# Side-chain swaps in a nanobody against a Zona occludens toxin domain protein

The nanobody covers a mostly helical surface that mixes aromatic, aliphatic and charged side chains. This surface belongs to the target, a Zona occludens toxin N-terminal domain-containing protein from a Planctomycetota bacterium.

Target sequence: MTERKIKLIFGKRGSGKSYLAAHLLDQYLRYMVFDTLHEYRSGVIFDDKFLLARFWRERYQAQFRLIYRPTKPENEIAYISEMVWLCGDICFLVEEIDNYCTSHRLADSNLSNIIQRGRHKHITLIGVTQRPFGIPRILTSQAKEIYIFRTNEPRDIDYLKSLLGTEIELYLEKLQQYEFLKWEDGSEKITIAKIESGHISERSANKG

Starting nanobody: EVQLVESGGGLVQAGGSLRLSCVASGITIDDNFMAWYRQPPGNERDWVATILLDQTFYADSVKGRFTVSRDNAKNTLYLQMNSLEPEDTATYYCWDLFDNIWGQGTLVTVSS

This is the structural model for those sequences.
Amino acid sequence: MTERKIKLIFGKRGSGKSYLAAHLLDQYLRYMVFDTLHEYRSGVIFDDKFLLARFWRERYQAQFRLIYRPTKPENEIAYISEMVWLCGDICFLVEEIDNYCTSHRLADSNLSNIIQRGRHKHITLIGVTQRPFGIPRILTSQAKEIYIFRTNEPRDIDYLKSLLGTEIELYLEKLQQYEFLKWEDGSEKITIAKIESGHISERSANKG
Amino acid sequence: EVQLVESGGGLVQAGGSLRLSCVASGITIDDNFMAWYRQPPGNERDWVATILLDQTFYADSVKGRFTVSRDNAKNTLYLQMNSLEPEDTATYYCWDLFDNIWGQGTLVTVSS
């Protein structure tokens, strides 16, 4: 049984990435969102660390859906990650996760503990980025699910080919509006999917 | 400029006690988000204890034996360590999470 999952969502602003992310979050009664893009609204919203801390102190053992909108995200990811670590049994969504993935920044925040040891605390991490080429191997090697929206950026395509195989480019060409590619560890297959009527539906690119 | 200085480490027999101090300068530690981490020889840093507002949290391995507290008048964070075991041997670091500042560490050696 997998008690912890790392999920990655690659997509430009306006691609549908936040709609998919919100759909994934809805499966959890308990989550924290690091919302640098101000795209999440299903939860209690804070932008002040002391107000967040007082709310969190009262409720960290309960079910909550919490959205934090940082003003200095490079400095604030450390203590938000610590709150997630102290909670356990929680889903943590990090927008623009590539900004925190240098070796130095990982060492300076509890995010590295979540990536490497979060299973002991039953933490699910959802990392969202517009720049997949900025995601280091330490994060992708542990991902259980990867969701990929259309991109024309050659660096993104080259990165995805090195990560998931050369056929990814063909699958990207077959995407229709609001569709995404879905890869799951263990299946070794990439499918085309979209959200219909509140759940993910998949189709075979070969049937198209 | 924010600075954290740990002290109180040393050699102690198994079953003994030590109290570590972390003196802060350049900030007030009232209501601050602070933690103790430790790095055993040849290993990565491990979480020990955290204090936020009036709430404290402990790693399972130290619950009941260690107590984190702070003295606002002295601007000092403490870690009281009782019933010490050889596996508690490590360099202990104080961390100010809101400012993301680490101290330089103090070595604790627990002999059997």

All structures and changes in binding here come from computation, not measurement. Residues are numbered sequentially along each chain, not by an antibody scheme. Swaps are always in the nanobody, and each variant is built from and compared with the reference, the best design so far.

## F57→L and W95→L

Q: What happens when leucine replaces aromatic residues in both CDR2 and CDR3?

A: The variant is predicted to bind worse. In the reference, F57 lies against target W56, Y60 and L86, while W95 only grazes target A78, D108 and N110. Leucine may fill these spaces less well, but the variant cannot be placed reliably, so its contacts are unknown.

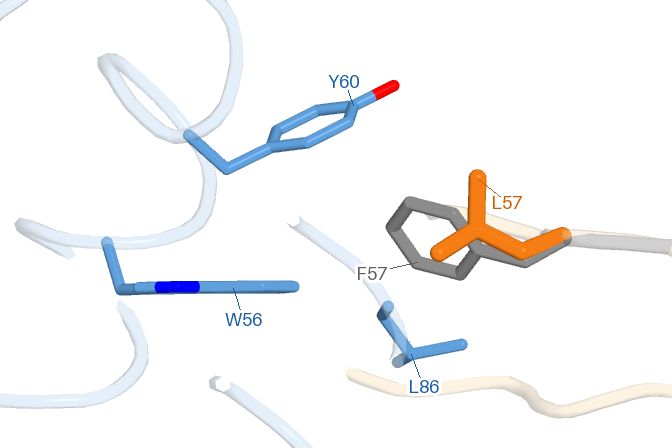
F57→L overlaid on the reference pose, with the old side chain gray, the new one orange and target W56, Y60 and L86 blue. Dashes in these pictures mark polar contacts in a single prediction; the description keeps to bonds found in a majority of the models.

## W95→Y and F98→L

Q: How do two smaller side chains in CDR3 fare?

A: Together they are predicted to impair binding. The ring of F98 rests on target K49, F50 and Y79, and leucine may be a poorer partner for those aromatics. Without a dependable new pose, that remains a guess, and W95→Y could also contribute.

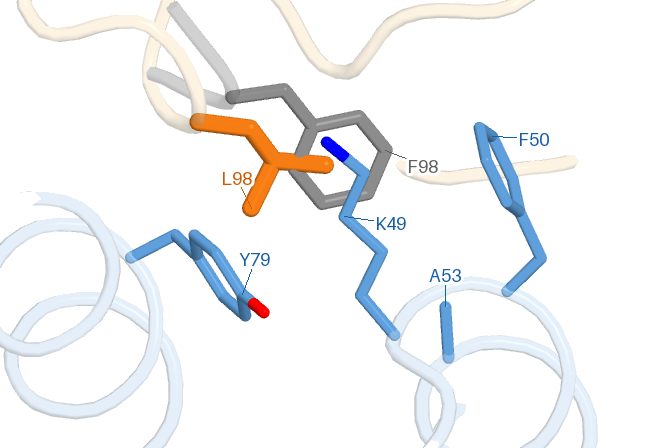
F98→L overlaid on the reference pose, beside target K49, F50, A53 and Y79.

## F57→L and L97→I

Q: What about leucine in CDR2 with isoleucine in CDR3?

A: This pair is predicted to bind worse. L97 ordinarily meets target Y79 and E82, and isoleucine branches closer to the backbone, which could alter that fit. The ring of F57 is also gone, and the uncertain pose cannot separate the two effects.

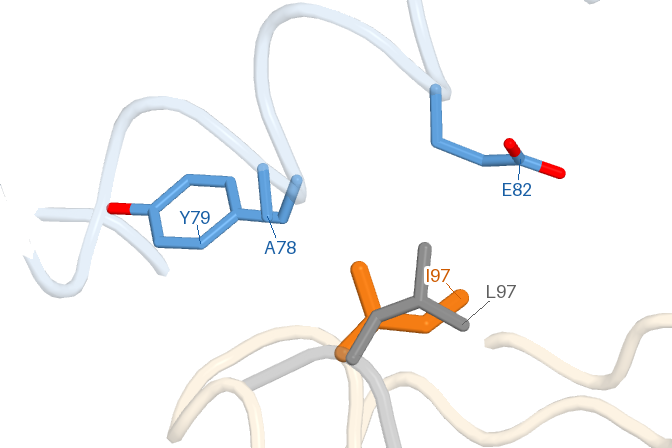
L97→I beside target A78, Y79 and E82.

## F57→L and L97→Y

Q: What if the same CDR2 swap comes with tyrosine in CDR3?

A: These swaps are predicted to impair binding. No trustworthy pose shows whether tyrosine keeps the contacts of L97 with target Y79 and E82. F57→L has now lost with three different partners, suggesting that the ring matters, though the swap has not been tested alone.

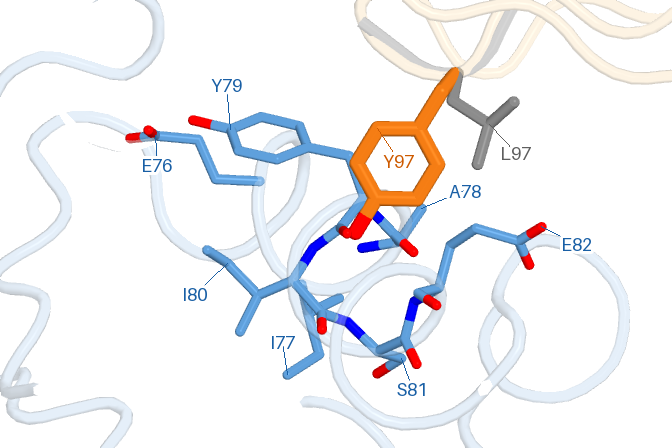
L97→Y overlaid on the reference pose, along target residues E76 to E82.

## F33→Y, F57→Y and N100→V

Q: What comes of adding ring hydroxyls in CDR1 and CDR2, plus valine in CDR3?

A: The result is predicted to bind worse, leaving the starting design as the reference. F33 nestles among target Y79, E82, M83 and L86, whereas N100 only brushes target A78 and D108. The new contacts are unresolved, but burying a hydroxyl at either ring could be costly without a hydrogen-bond partner.

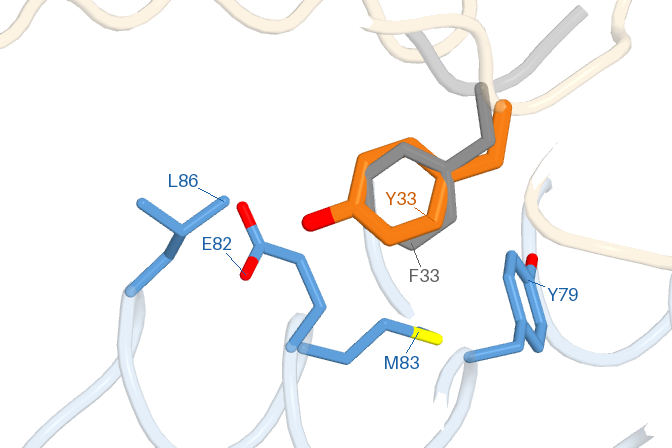
F33→Y among target Y79, E82, M83 and L86.

## D31→E and L53→F

Q: How does a longer acid in CDR1 combine with a new ring in CDR2?

A: The combination is predicted to improve binding greatly, and it becomes the reference. E31 preserves the salt bridge that D31 makes with target R54. F53 keeps leucine's contacts with target R54 and R57 and also reaches target A53. A flat ring suits arginine side chains and an alanine methyl group, so it plausibly helps, although the gain belongs to the pair.

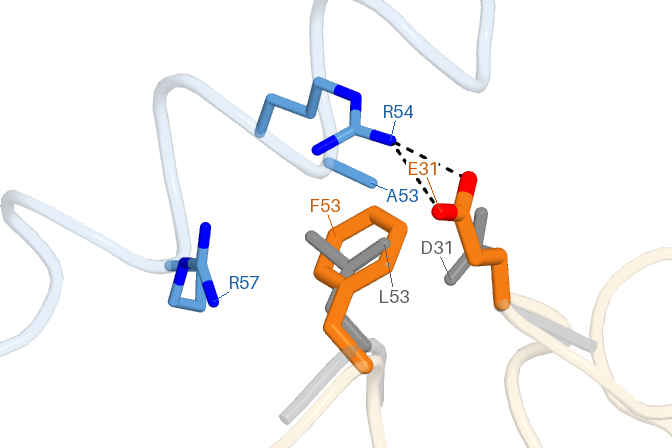
L53→F and D31→E with target A53, R54 and R57.

## L52→Y, L97→W and F98→W

Q: What do larger aromatics do across CDR2 and CDR3?

A: They are predicted to impair binding severely. In the reference, L52 sits against target A53 and W56, while L97 and F98 share target Y79. Enlarging all three may overcrowd the interface, though no reliable pose emerges to show it.

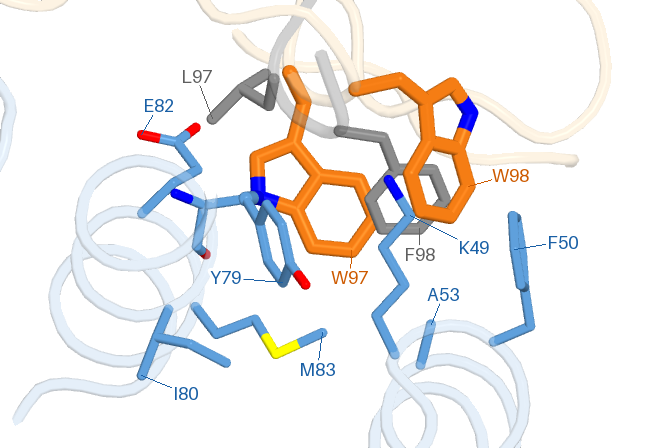
L97→W and F98→W near target K49, F50, Y79, E82 and M83.

## F33→Y and L52→I

Q: How does tyrosine in CDR1 fare alongside isoleucine in CDR2?

A: The variant is predicted to bind much worse. Its placement is uncertain, but the hydroxyl may be unwelcome near the nonpolar target residues M83 and L86. Isoleucine might also fit less well than leucine against target A53 and W56.

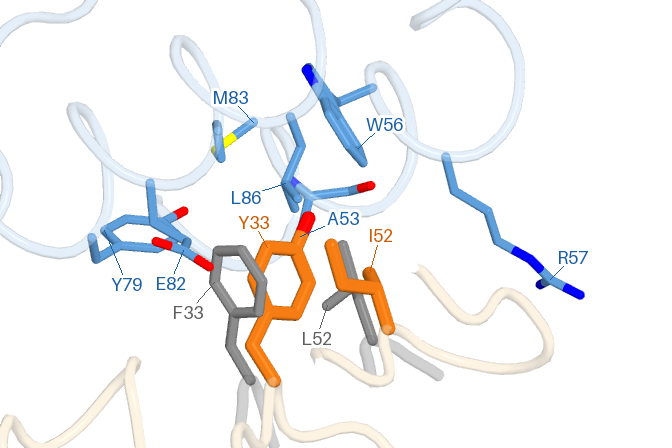
F33→Y and L52→I near target A53, W56, Y79, M83 and L86.

## F33→Y and N100→A

Q: And if that tyrosine is paired with alanine in CDR3?

A: This pairing is also predicted to bind far worse. N100 only skims target E74, N75 and A78 in the reference, and the variant has no settled pose. Suspicion falls on F33→Y, since every variant containing it loses, but none isolates it.

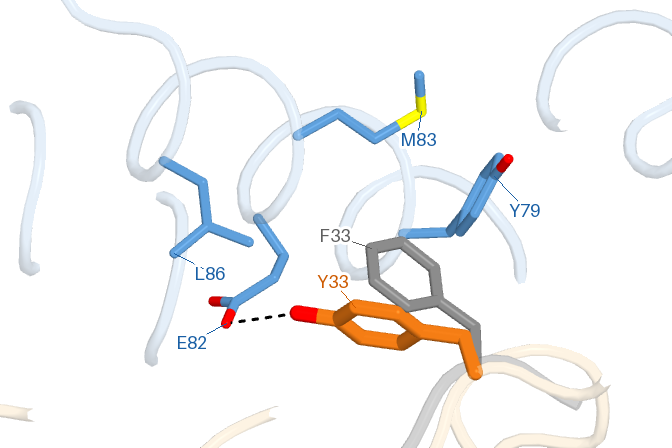
F33→Y with target Y79, E82, M83 and L86.

## L97→I and F98→Y

Q: What follows from two conservative swaps in CDR3?

A: They are predicted to impair binding. I97 still meets target Y79 and E82. Y98 retains target K49, F50 and Y79 and adds a backbone hydrogen bond with that lysine, while binder W95 gains contact with target E82. These contacts do not explain the loss.

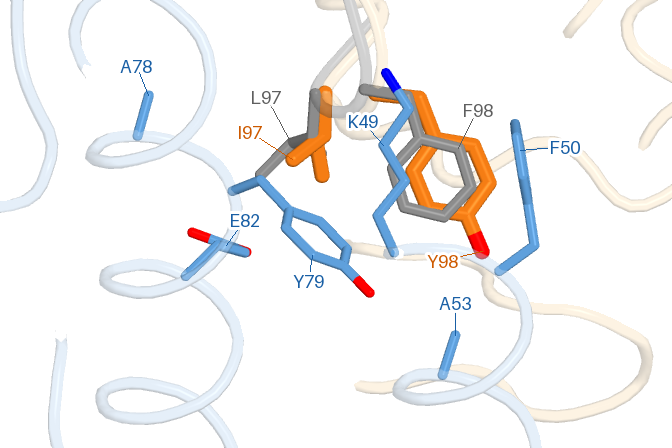
F98→Y and L97→I near target K49, F50, Y79 and E82.

## L52→F and F98→L

Q: What if CDR2 gains a ring while CDR3 gives one up?

A: The exchange is predicted to impair binding sharply. F52 touches target W56 and R57 instead of A53 and W56. L98 meets target F50 and A53 and forms a backbone hydrogen bond with target K49, but loses target Y79. The whole nanobody shifts, parting its F33 from target Y79 and its F53 from target A53 and R54. Moving bulk between these sites seems to disturb packing well beyond them.

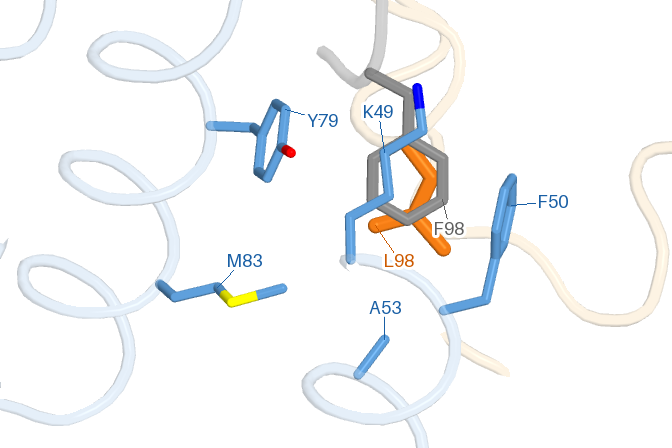
F98→L beside target K49, F50, A53, Y79 and M83.

## F53→E and F57→L

Q: How does CDR2 respond to glutamate and leucine in place of its phenylalanines?

A: The nanobody is predicted to bind much worse. It gives up one ring against target A53, R54 and R57 and another against target W56, Y60 and L86. Glutamate could in principle pair with the arginines, but no credible pose supports this, and the charge apparently fails to offset the missing rings.

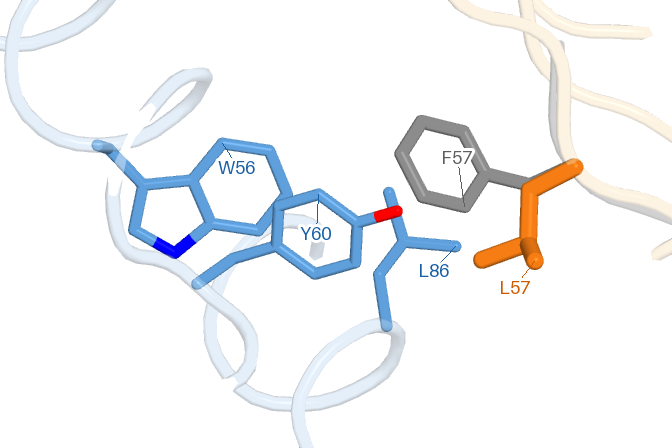
F57→L overlaid on the reference pose, beside target W56, Y60 and L86.

## Q55→L and F98→W

Q: What is the effect of leucine in CDR2 with tryptophan in CDR3?

A: This variant is predicted to bind better and becomes the reference. L55 lies against target R57 and Y60, as glutamine does, but offers a nonpolar surface. W98 keeps target K49 and Y79 and trades target F50 for A53 and M83, while binder T50 gains packing against target E82. The broader ring may span the neighboring helices better, though either swap could be responsible. The earlier loss involving F98→W therefore probably depends on the swaps accompanying it.

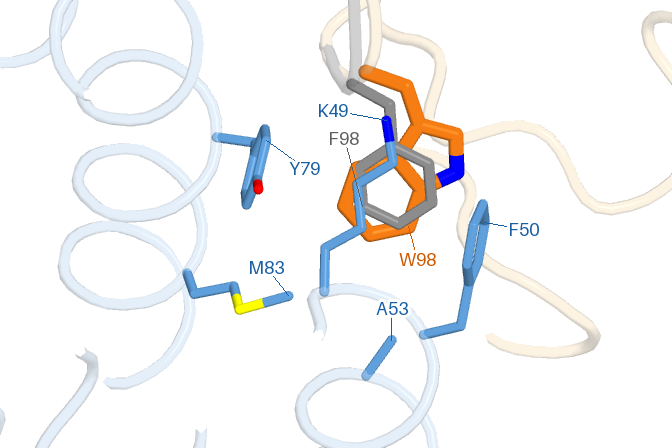
F98→W among target K49, F50, A53, Y79 and M83.

## F33→L and D54→W

Q: What happens with a smaller side chain in CDR1 and a larger one in CDR2?

A: The design is predicted to bind far worse. L33 holds target Y79 and E82 but no longer reaches M83 or L86. W54 leans on target R57, replacing aspartate's salt bridge. Binder F57 also loses target W56, although W98 gains a backbone hydrogen bond with target K49. Both the thinner hydrophobic packing and the missing charge pair are plausible causes.

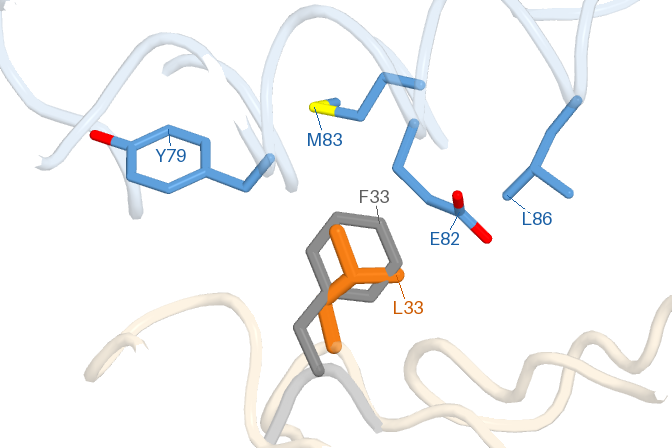
F33→L with target Y79, E82, M83 and L86.

## I29→L, D30→E and L97→G

Q: How do two conservative CDR1 swaps work with glycine in CDR3?

A: The three are predicted to improve binding and are carried forward. Neither CDR1 position touches the target steadily, before or after. G97 gives up leucine's packing against target Y79 and E82 and only grazes the tyrosine, but binder W95 now settles against both. Target E82 also gains a hydrogen bond from binder W47 while losing its packing with binder T50. Glycine may give W95 room or loop flexibility, though indirect CDR1 effects remain possible.

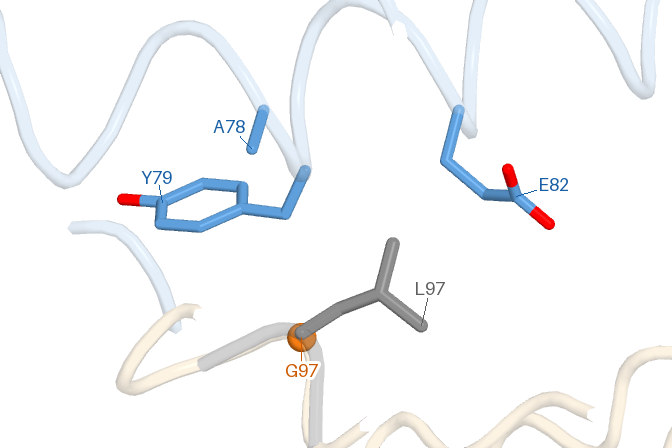
L97→G beside target A78, Y79 and E82.

## The resulting nanobody

The best design carries I29→L, D30→E, D31→E, L53→F, Q55→L, L97→G and F98→W, and is predicted to bind far better than the start, with a confidently modelled interface.

Final sequence: EVQLVESGGGLVQAGGSLRLSCVASGITLEENFMAWYRQPPGNERDWVATILFDLTFYADSVKGRFTVSRDNAKNTLYLQMNSLEPEDTATYYCWDGWDNIWGQGTLVTVSS

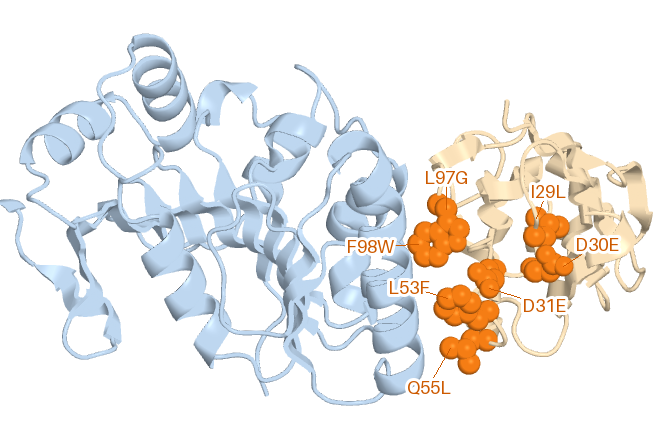
The final complex, with the target pale blue, the nanobody pale orange and side chains that differ from the start as orange spheres.

## What this target wants from a binder

The predictions favor an interface built on aromatic side chains. Binder F33 covers target Y79, E82, M83 and L86, F53 meets target A53 and R57, and F57 meets target W56, Y60 and L86. In CDR3, W98 spans target K49, F50, A53, Y79 and M83 in the final model, while W95, with glycine nearby at 97, lies against target A78, Y79 and E82. Leucines at binder positions 52 and 55 fill out the packing.

Polar contacts complete the modelled site. Binder D54 pairs with target R57, and framework Y37, W47 and T50 hydrogen-bond to target E82. Framework E44 and D46 form salt bridges with target R117, although no variant tests the framework.

The predictions disfavor designs with leucine or tyrosine at binder positions 33 or 57, leucine at 98, replacements for L52 or D54, or several enlarged side chains together at 52, 97 and 98. Because every variant combines swaps, these preferences for individual positions remain inferences.